# Changing an antibody's interface with a YgdI/YgdR lipoprotein

The target is a YgdI/YgdR family lipoprotein from Zooshikellaceae.

Target sequence: MKQLFLVFSVAALLAGCSSPQVIKMKDGSTINTPDEVYFNEDTGFWEYEDTTGRLRTVNKDEIVTIDDL

Starting antibody Fv, numbered sequentially along each chain: VH: QVQLVQSGAEVKKPGASVKVSCKGSGYNFKNSIIHWVRQAPGQRLEWIGEILVRYRSTKYNQKFKGRVTLTVDISASTAYMELSSLRSEDTAVYYCARHGLDGDDYYDAIWGQGTLVTVSS VL: DVVMTQSPLSLPVTPGEPASISCRSSQSLLDEYFPNVLNWYLQKPGQSPQLLIYGTSNRDSGVPDRFSGSGSGTDFTLKISRVEAEDVGVYYCMQRLDGSVTFGQGTKVEIK

Co-folded model of the target and the binder:
């Protein structure tokens, strides 16, 4: 249950909410991302910020699904 | 050579705004997360926020919500931090820092030289 | 806000001796999806901060094995088993919970 009760947490929902996701890979592994995964149209790679504040890439051909965590 | 060059020191009155620029060179600017951090005299580092340049996706420290705006001008390879409604407590050195993509030549954080913002009457 | 408190703030050491730095958070850093979001950074003189330890106990690539991290919940420790001259600088703990990043005050490690 993520950014839920708008009435109770408006500031958190509008300004500071994250959208954690899980990337399921073809090899059966998963990657939990602290916020949204973005598609880079120039490279064809998916990108996300990891928990250390660094930008990581994942090849679209290795991904099965990207879902909300 | 990868560089982040920040705009010069500023003196502001309470209630004004300041916009600090951070110009990058030597890397693909779109492949960047630009973090903004400040350090008031004698105080710890304080994270202000960040922007994922390609997507213009921002995150802000709740402390600064409503007063800070992070933007980029991709054609100029420049990131901006604007802080409004300045108070004396905002006197600090403001830094930009860049992380690149995994596997790029300059993946680890590169910091700008800092911009002193002084807020006084 | 999560407050991170480091101890000691200044740590003069003799080369070859151990050093230990404590970091305490004002609230538990346990998270169901992202456990151990406590990181340690070193800022050497004249340089930007660099990651040493992520996820409480995992050394970043290229970090010597004399550095080790431990802890959970609210109490965390960075240990240097044998301090070398290159280890001088300011050590920061940092937490990165959902939408929030905070640093400890820093611990200045310097050669006596």
């Amino acid at each position: 249950m993520k950014q839920l009760f708008l009435v109770f947490s408006v500031a958190a929902l509008l300004a500071g909410c994250s959208s954690p996701q899980v990337i399921k890979m073809k090899d059966g592994s998963t990657i939990n991302t602290p916020d949204e995964v973005y598609f880079n149209e120039d490279t064809g790679f998916w990108e996300y910020e990891d928990t250390t504040g660094r930008l990581r890439t994942v090849n679209k051909d290795e991904i099965v699904t990207i879902d909300d965590l | 050579q990868v560089q982040l060059v920040q705009s010069g020191a500023e003196v502001k009155k309470p209630g004004a705004s300041v916009k600090v620029s951070c110009k990058g060179s030597g890397y693909n600017f779109k492949n960047s997360i630009i973090h903004w951090v400040r350090q008031a005299p004698g105080q710890r580092l304080e994270w202000i926020g960040e922007i994922l340049v390609r997507y213009r996706s921002t995150k802000y420290n709740q402390k600064f919500k409503g007063r800070v705006t992070l933007t980029v001008d991709i054609s100029a390879s420049t990131a901006y931090m604007e802080l409004s409604s300045l108070r004396s407590e905002d006197t600090a050195v403001y830094y930009c820092a860049r992380h690149g993509l995994d596997g790029d030549d300059y993946y680890d954080a590169i910091w700008g030289q800092g911009t002193l913002v002084t807020v006084s009457s | 806000d999560v407050v991170m408190t480091q101890s000691p703030l200044s740590l003069p050491v003799t080369p070859g001796e151990p050093a230990s730095i404590s970091c305490r958070s004002s609230q538990s850093l346990l998270d169901e999806y992202f456990p151990n979001v406590l990181n340690w950074y070193l800022q050497k003189p004249g340089q930007s901060p660099q990651l040493l330890i992520y996820g409480t106990s995992n050394r970043d690539s290229g970090v010597p094995d004399r550095f080790s991290g431990s802890g959970s919940g609210t109490d965390f420790t960075l240990k240097i088993s044998r301090v070398e001259a290159e280890d001088v600088g300011v050590y920061y703990c940092m937490q990165r919970l959902d939408g929030s990043v905070t640093f400890g005050q820093g611990t200045k490690v310097e050669i006596k």

All structures and outcomes here are computed predictions, not experimental measurements.

## 1. Heavy-chain D102E

This mutant should bind more tightly than the starting antibody. Both aspartate and glutamate pair backbone to backbone with target L55 and lie against R56, but glutamate also hydrogen-bonds to the backbone of target T57. Its extra methylene probably provides the reach. Nearby, heavy-chain Y107 and light-chain Y54 gain contacts with target R54. This becomes the reference, the best design so far and the base for further changes.

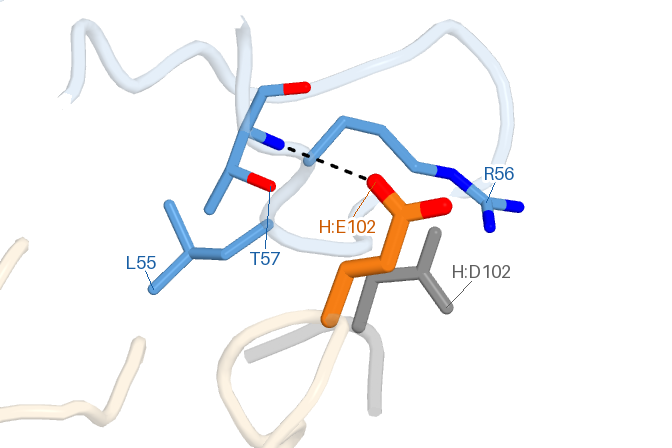
Heavy-chain D102E, with the old side chain in gray, the new one in orange, and target L55, R56 and T57 in blue. The close-ups each come from a single predicted structure, whose polar contacts are dashed; the text follows the consensus of the predictions, so the two can differ.

## 2. Light-chain R96Y

On its own, this change is predicted to disfavor binding strongly. The arginine forms a salt bridge with target E49 and rests against T52 and G53. Tyrosine cannot replace its charge, which may explain the loss, but the mutant cannot be placed reliably on the target. The reference stays.

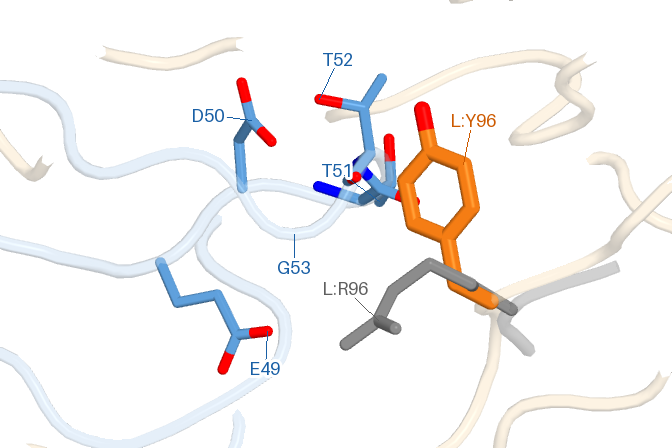
Light-chain R96Y, overlaid on the earlier pose, beside target E49 through G53.

## 3. Light-chain F34A and N39H

As modelled, this mutant may well bind far less tightly than the reference. Light-chain F34 nestles among target P20, N32, T33, P34, T51 and L69, whereas alanine only grazes T51. The new histidine hydrogen-bonds to the target T51 backbone and contacts T52. Losing the phenyl ring plausibly outweighs these gains, although the effects are not separated. Neither change is kept.

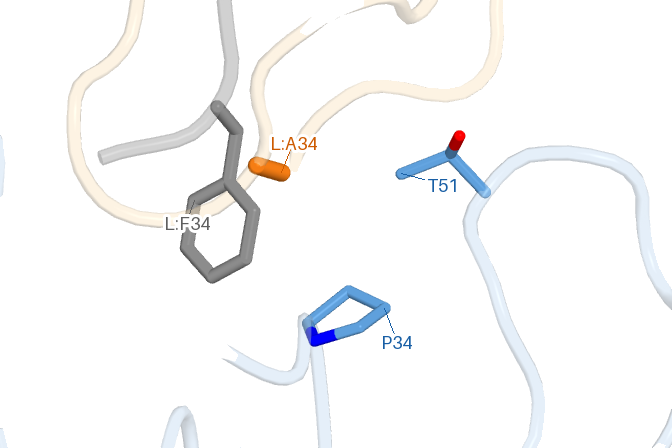
Light-chain F34A near target P34 and T51, with the old binder overlaid on the new pose.

## 4. Heavy-chain Y107D and light-chain F34G

The predicted complex is much looser than with the reference. Heavy-chain Y107 hydrogen-bonds to target R54 and R56, while aspartate finds no lasting contact despite its complementary charge. Glycine at light-chain 34 only brushes target T51. Either missing ring could be responsible, and both changes are dropped.

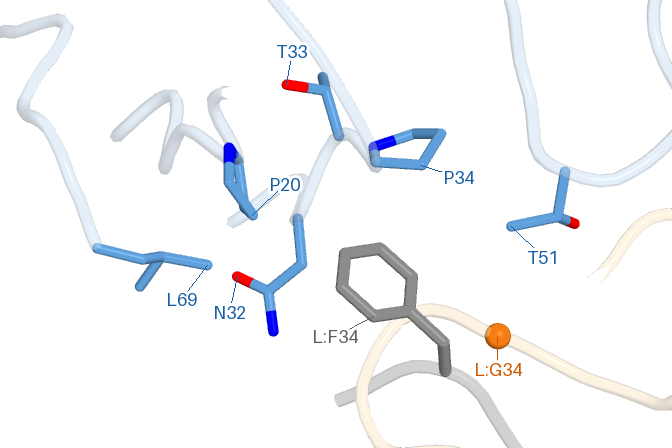
Light-chain F34G among target P20, N32, T33, P34, T51 and L69.

## 5. Heavy-chain E102D and Y107D

With these changes, affinity is expected to decrease. Heavy-chain D102 makes a salt bridge with target R56 but loses the bond to the T57 backbone, and heavy-chain D107 again has no steady partner. Reversing the earlier improvement probably contributes, and losing the tyrosine's hydrogen bonds may add to the cost. The reference stands.

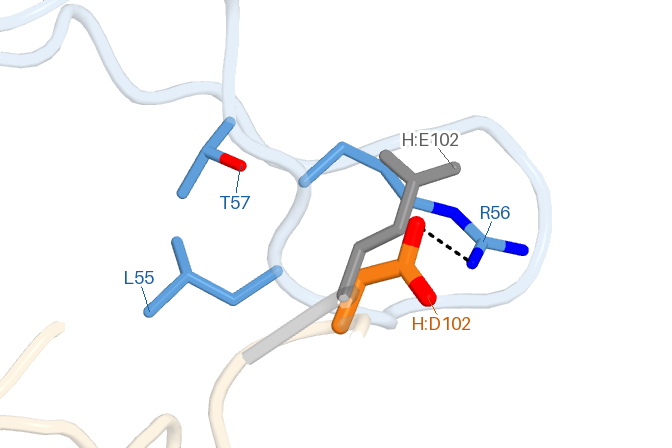
Heavy-chain E102D beside target L55, R56 and T57.

## 6. Heavy-chain L52I and S57R

Modelled with the target, this mutant seems a stronger binder. Arginine preserves serine's contacts with target Y38, adds salt bridges to D35 and E36, and hydrogen-bonds to the C17 backbone. Isoleucine keeps leucine's contact with target L55 but leaves Y38. Elsewhere, heavy-chain K30 loses its salt bridge to target D42.

A long, positive side chain looks well suited to this acidic patch, though the gain belongs to the pair. Both changes enter the reference.

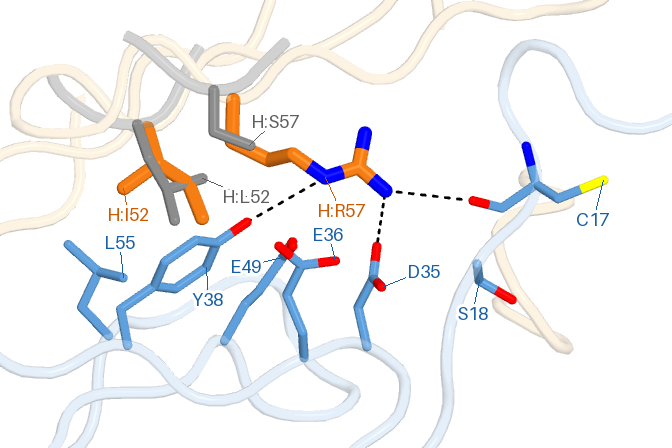
Heavy-chain L52I and S57R with target C17, D35, E36, Y38 and L55.

## 7. Heavy-chain N31P and light-chain Y33N

This mutant is predicted to bind about as well as the reference. Heavy-chain 31 only skims target L55 with either side chain. At light-chain 33, asparagine retains the backbone hydrogen bond to target N32 and the contact with L69, suggesting that the tyrosine ring is dispensable. Neither change is adopted.

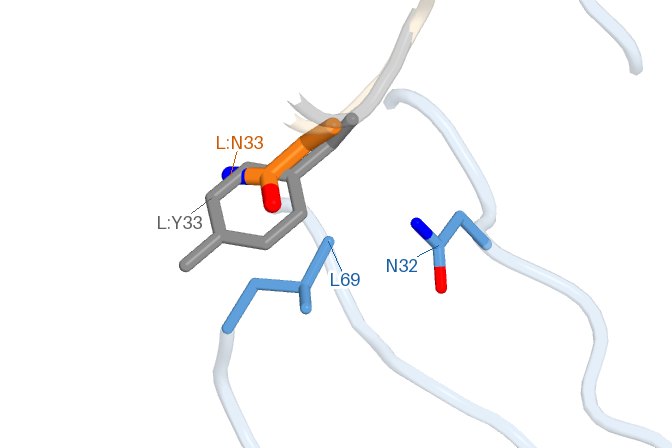
Light-chain Y33N beside target N32 and L69.

## 8. Heavy-chain E102D and light-chain S100P

Together, these changes appear to disfavor binding severely in the predictions. No dependable bound structure emerges to explain why. Shortening heavy-chain E102 risks its bond to target T57, but earlier designs tolerate aspartate there. Light-chain S100 has no stable target contact, so proline might act indirectly by constraining the loop that carries light-chain R96. Both are discarded.

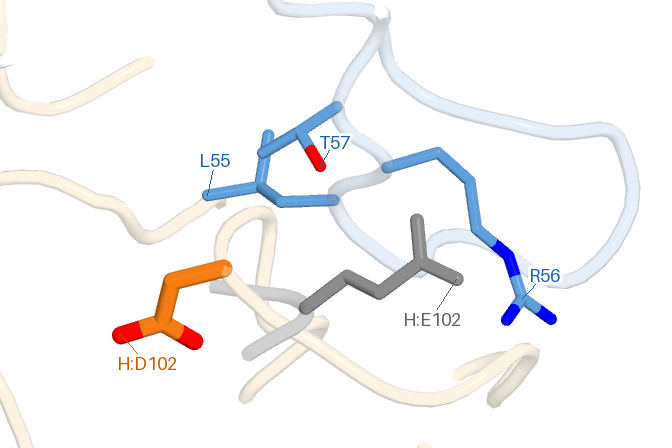
Heavy-chain E102D, overlaid on the earlier pose, with target L55, R56 and T57.

## 9. Heavy-chain E102Y

This single mutant is expected to bind far less tightly than the reference. Glutamate holds the target's L55–T57 strand through hydrogen bonds to its backbone and a salt bridge with R56. Tyrosine instead contacts target E47 and L55, the backbone pairing disappears, and the antibody shifts. A bulky, neutral ring seems a poor match for this strand, so glutamate stays.

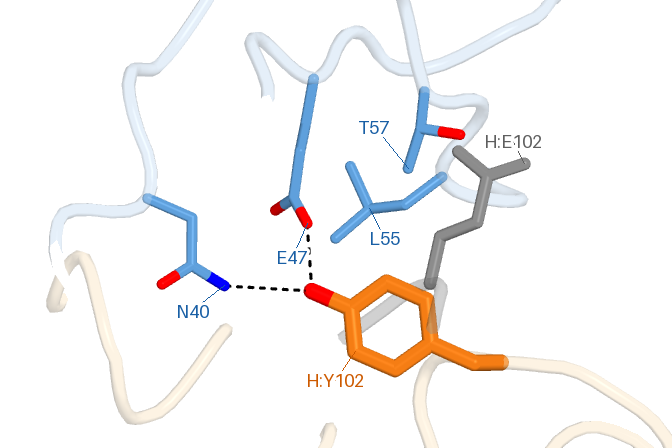
Heavy-chain E102Y near target N40, E47, L55 and T57, with the old binder overlaid on the new pose.

## 10. Heavy-chain I33P and light-chain Y54H

The computed complex is likely looser than with the reference. Heavy-chain I33 sits against target E49 and L55, which proline hardly reaches, and nearby heavy-chain H35 loses its hydrogen bond to the target G53 backbone. Histidine preserves the light-chain tyrosine's contact with target T52. That makes proline the likelier cause, though it is not tested alone. Neither is kept.

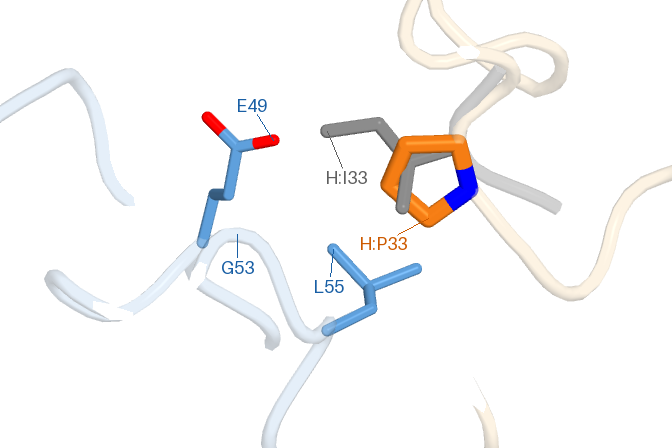
Heavy-chain I33P beside target E49, G53 and L55.

## 11. Heavy-chain K30Y

With this change, predicted affinity falls sharply. The reference's lysine makes only glancing contact with target D42, and the mutant has no trustworthy placement. These contacts do not explain so large a loss. The lysine remains.

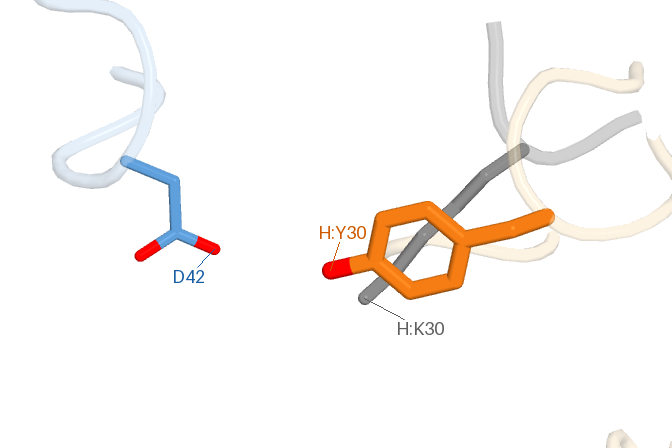
Heavy-chain K30Y near target D42.

## 12. Heavy-chain R57K

Modelled in the complex, this mutant seems no different as a binder. Lysine keeps the salt bridge with target E36 and the packing against Y38, but gives up the D35 bridge and the hydrogen bonds to C17 and Y38. Arginine's fuller network therefore seems unnecessary. The reference is unchanged.

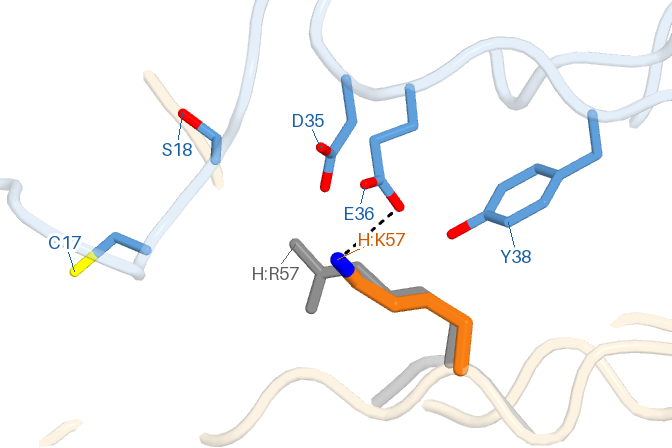
Heavy-chain R57K with target C17, S18, D35, E36 and Y38.

## 13. Heavy-chain E50K and light-chain Y33W

By prediction, this mutant should bind much less tightly than the reference. Heavy-chain E50 sits close to the like-charged target E49, and lysine turns that pairing into a salt bridge. Tryptophan, however, loses light-chain Y33's backbone bond to target N32 and its contact with L69. Heavy-chain H35, I52 and K59 also lose contacts.

The larger ring may fit badly, or the lysine may unsettle its neighbors. Either way, a new salt bridge does not guarantee a gain, and both changes are dropped.

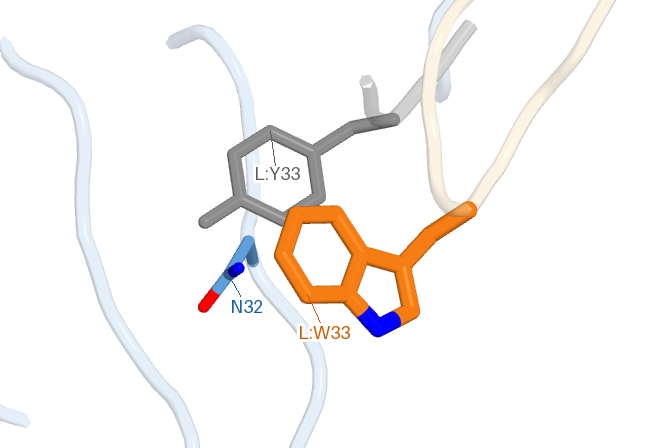
Light-chain Y33W beside target N32, with the old binder overlaid on the new pose.

## 14. Heavy-chain R57V and H99V

Taken together, these changes appear binding-neutral in the model. Valine at heavy-chain 57 sheds all of arginine's polar contacts but still touches target Y38. At heavy-chain 99, valine lies against target R54 as histidine does. Unless the changes offset each other, packing may matter more than charge at heavy-chain 57. The reference holds.

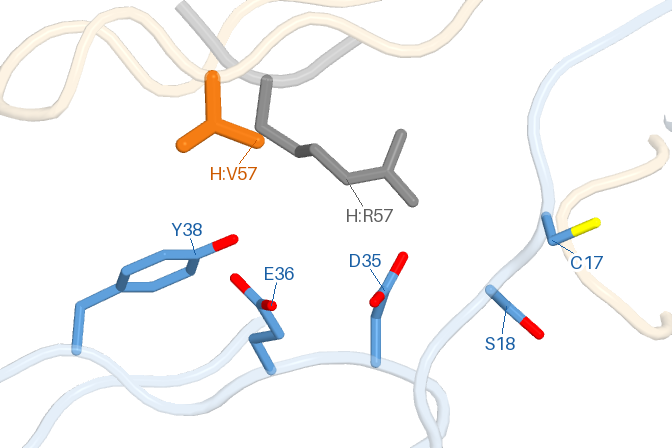
Heavy-chain R57V with target C17, S18, D35, E36 and Y38.

## 15. Heavy-chain R54K and H99Y

The modelled complex is likely tighter than with the reference. Heavy-chain R54 contacts target N40 and forms a salt bridge with D42, whereas lysine pairs with target E47. Tyrosine at heavy-chain 99 keeps the contact with target R54, perhaps offering a broader surface than histidine. Either could supply the gain, and both are carried forward.

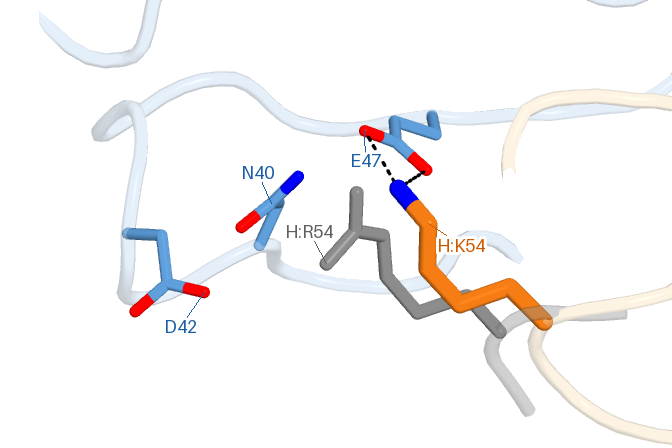
Heavy-chain R54K with target N40, D42 and E47.

## The resulting antibody

Mutant 15 is the best design overall, carrying heavy-chain L52I, R54K, S57R, H99Y and D102E with the original light chain. It is predicted to bind far better than the starting antibody, through a confidently modelled interface.

Final sequence: VH: QVQLVQSGAEVKKPGASVKVSCKGSGYNFKNSIIHWVRQAPGQRLEWIGEIIVKYRRTKYNQKFKGRVTLTVDISASTAYMELSSLRSEDTAVYYCARYGLEGDDYYDAIWGQGTLVTVSS VL: DVVMTQSPLSLPVTPGEPASISCRSSQSLLDEYFPNVLNWYLQKPGQSPQLLIYGTSNRDSGVPDRFSGSGSGTDFTLKISRVEAEDVGVYYCMQRLDGSVTFGQGTKVEIK

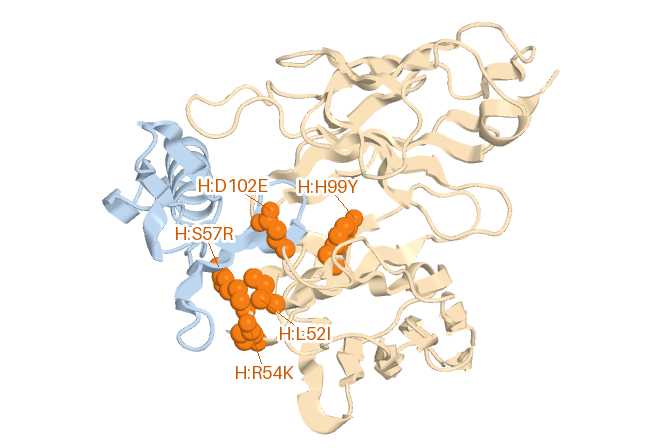
The final complex, with the target in pale blue, the antibody in pale orange and the changed side chains as orange spheres.

## What this target wants from a binder

The predictions favor a grip on the target's R54–T57 strand. The clearest preference is glutamate at heavy-chain 102, which preserves backbone pairing with target L55, complements R56 and reaches T57. They also favor light-chain R96 as a positive partner for target E49.

Evidence from paired changes supports an aromatic ring at light-chain 34 in the patch around target P20 and P34, tyrosine at heavy-chain 107 beside the target's arginines, and hydrophobic heavy-chain I33 against target L55. Heavy-chain I52 with R57, and K54 with Y99, are favored as pairs. Heavy-chain 57 also accepts lysine or valine against target Y38, and light-chain 33 tolerates asparagine.

The predictions argue against tyrosine at heavy-chain 30 or 102 or at light-chain 96. With less certainty about individual causes, they also disfavor shrinking light-chain F34, aspartate at heavy-chain 107, proline at heavy-chain 33 or light-chain 100, and combining heavy-chain E50K with light-chain Y33W.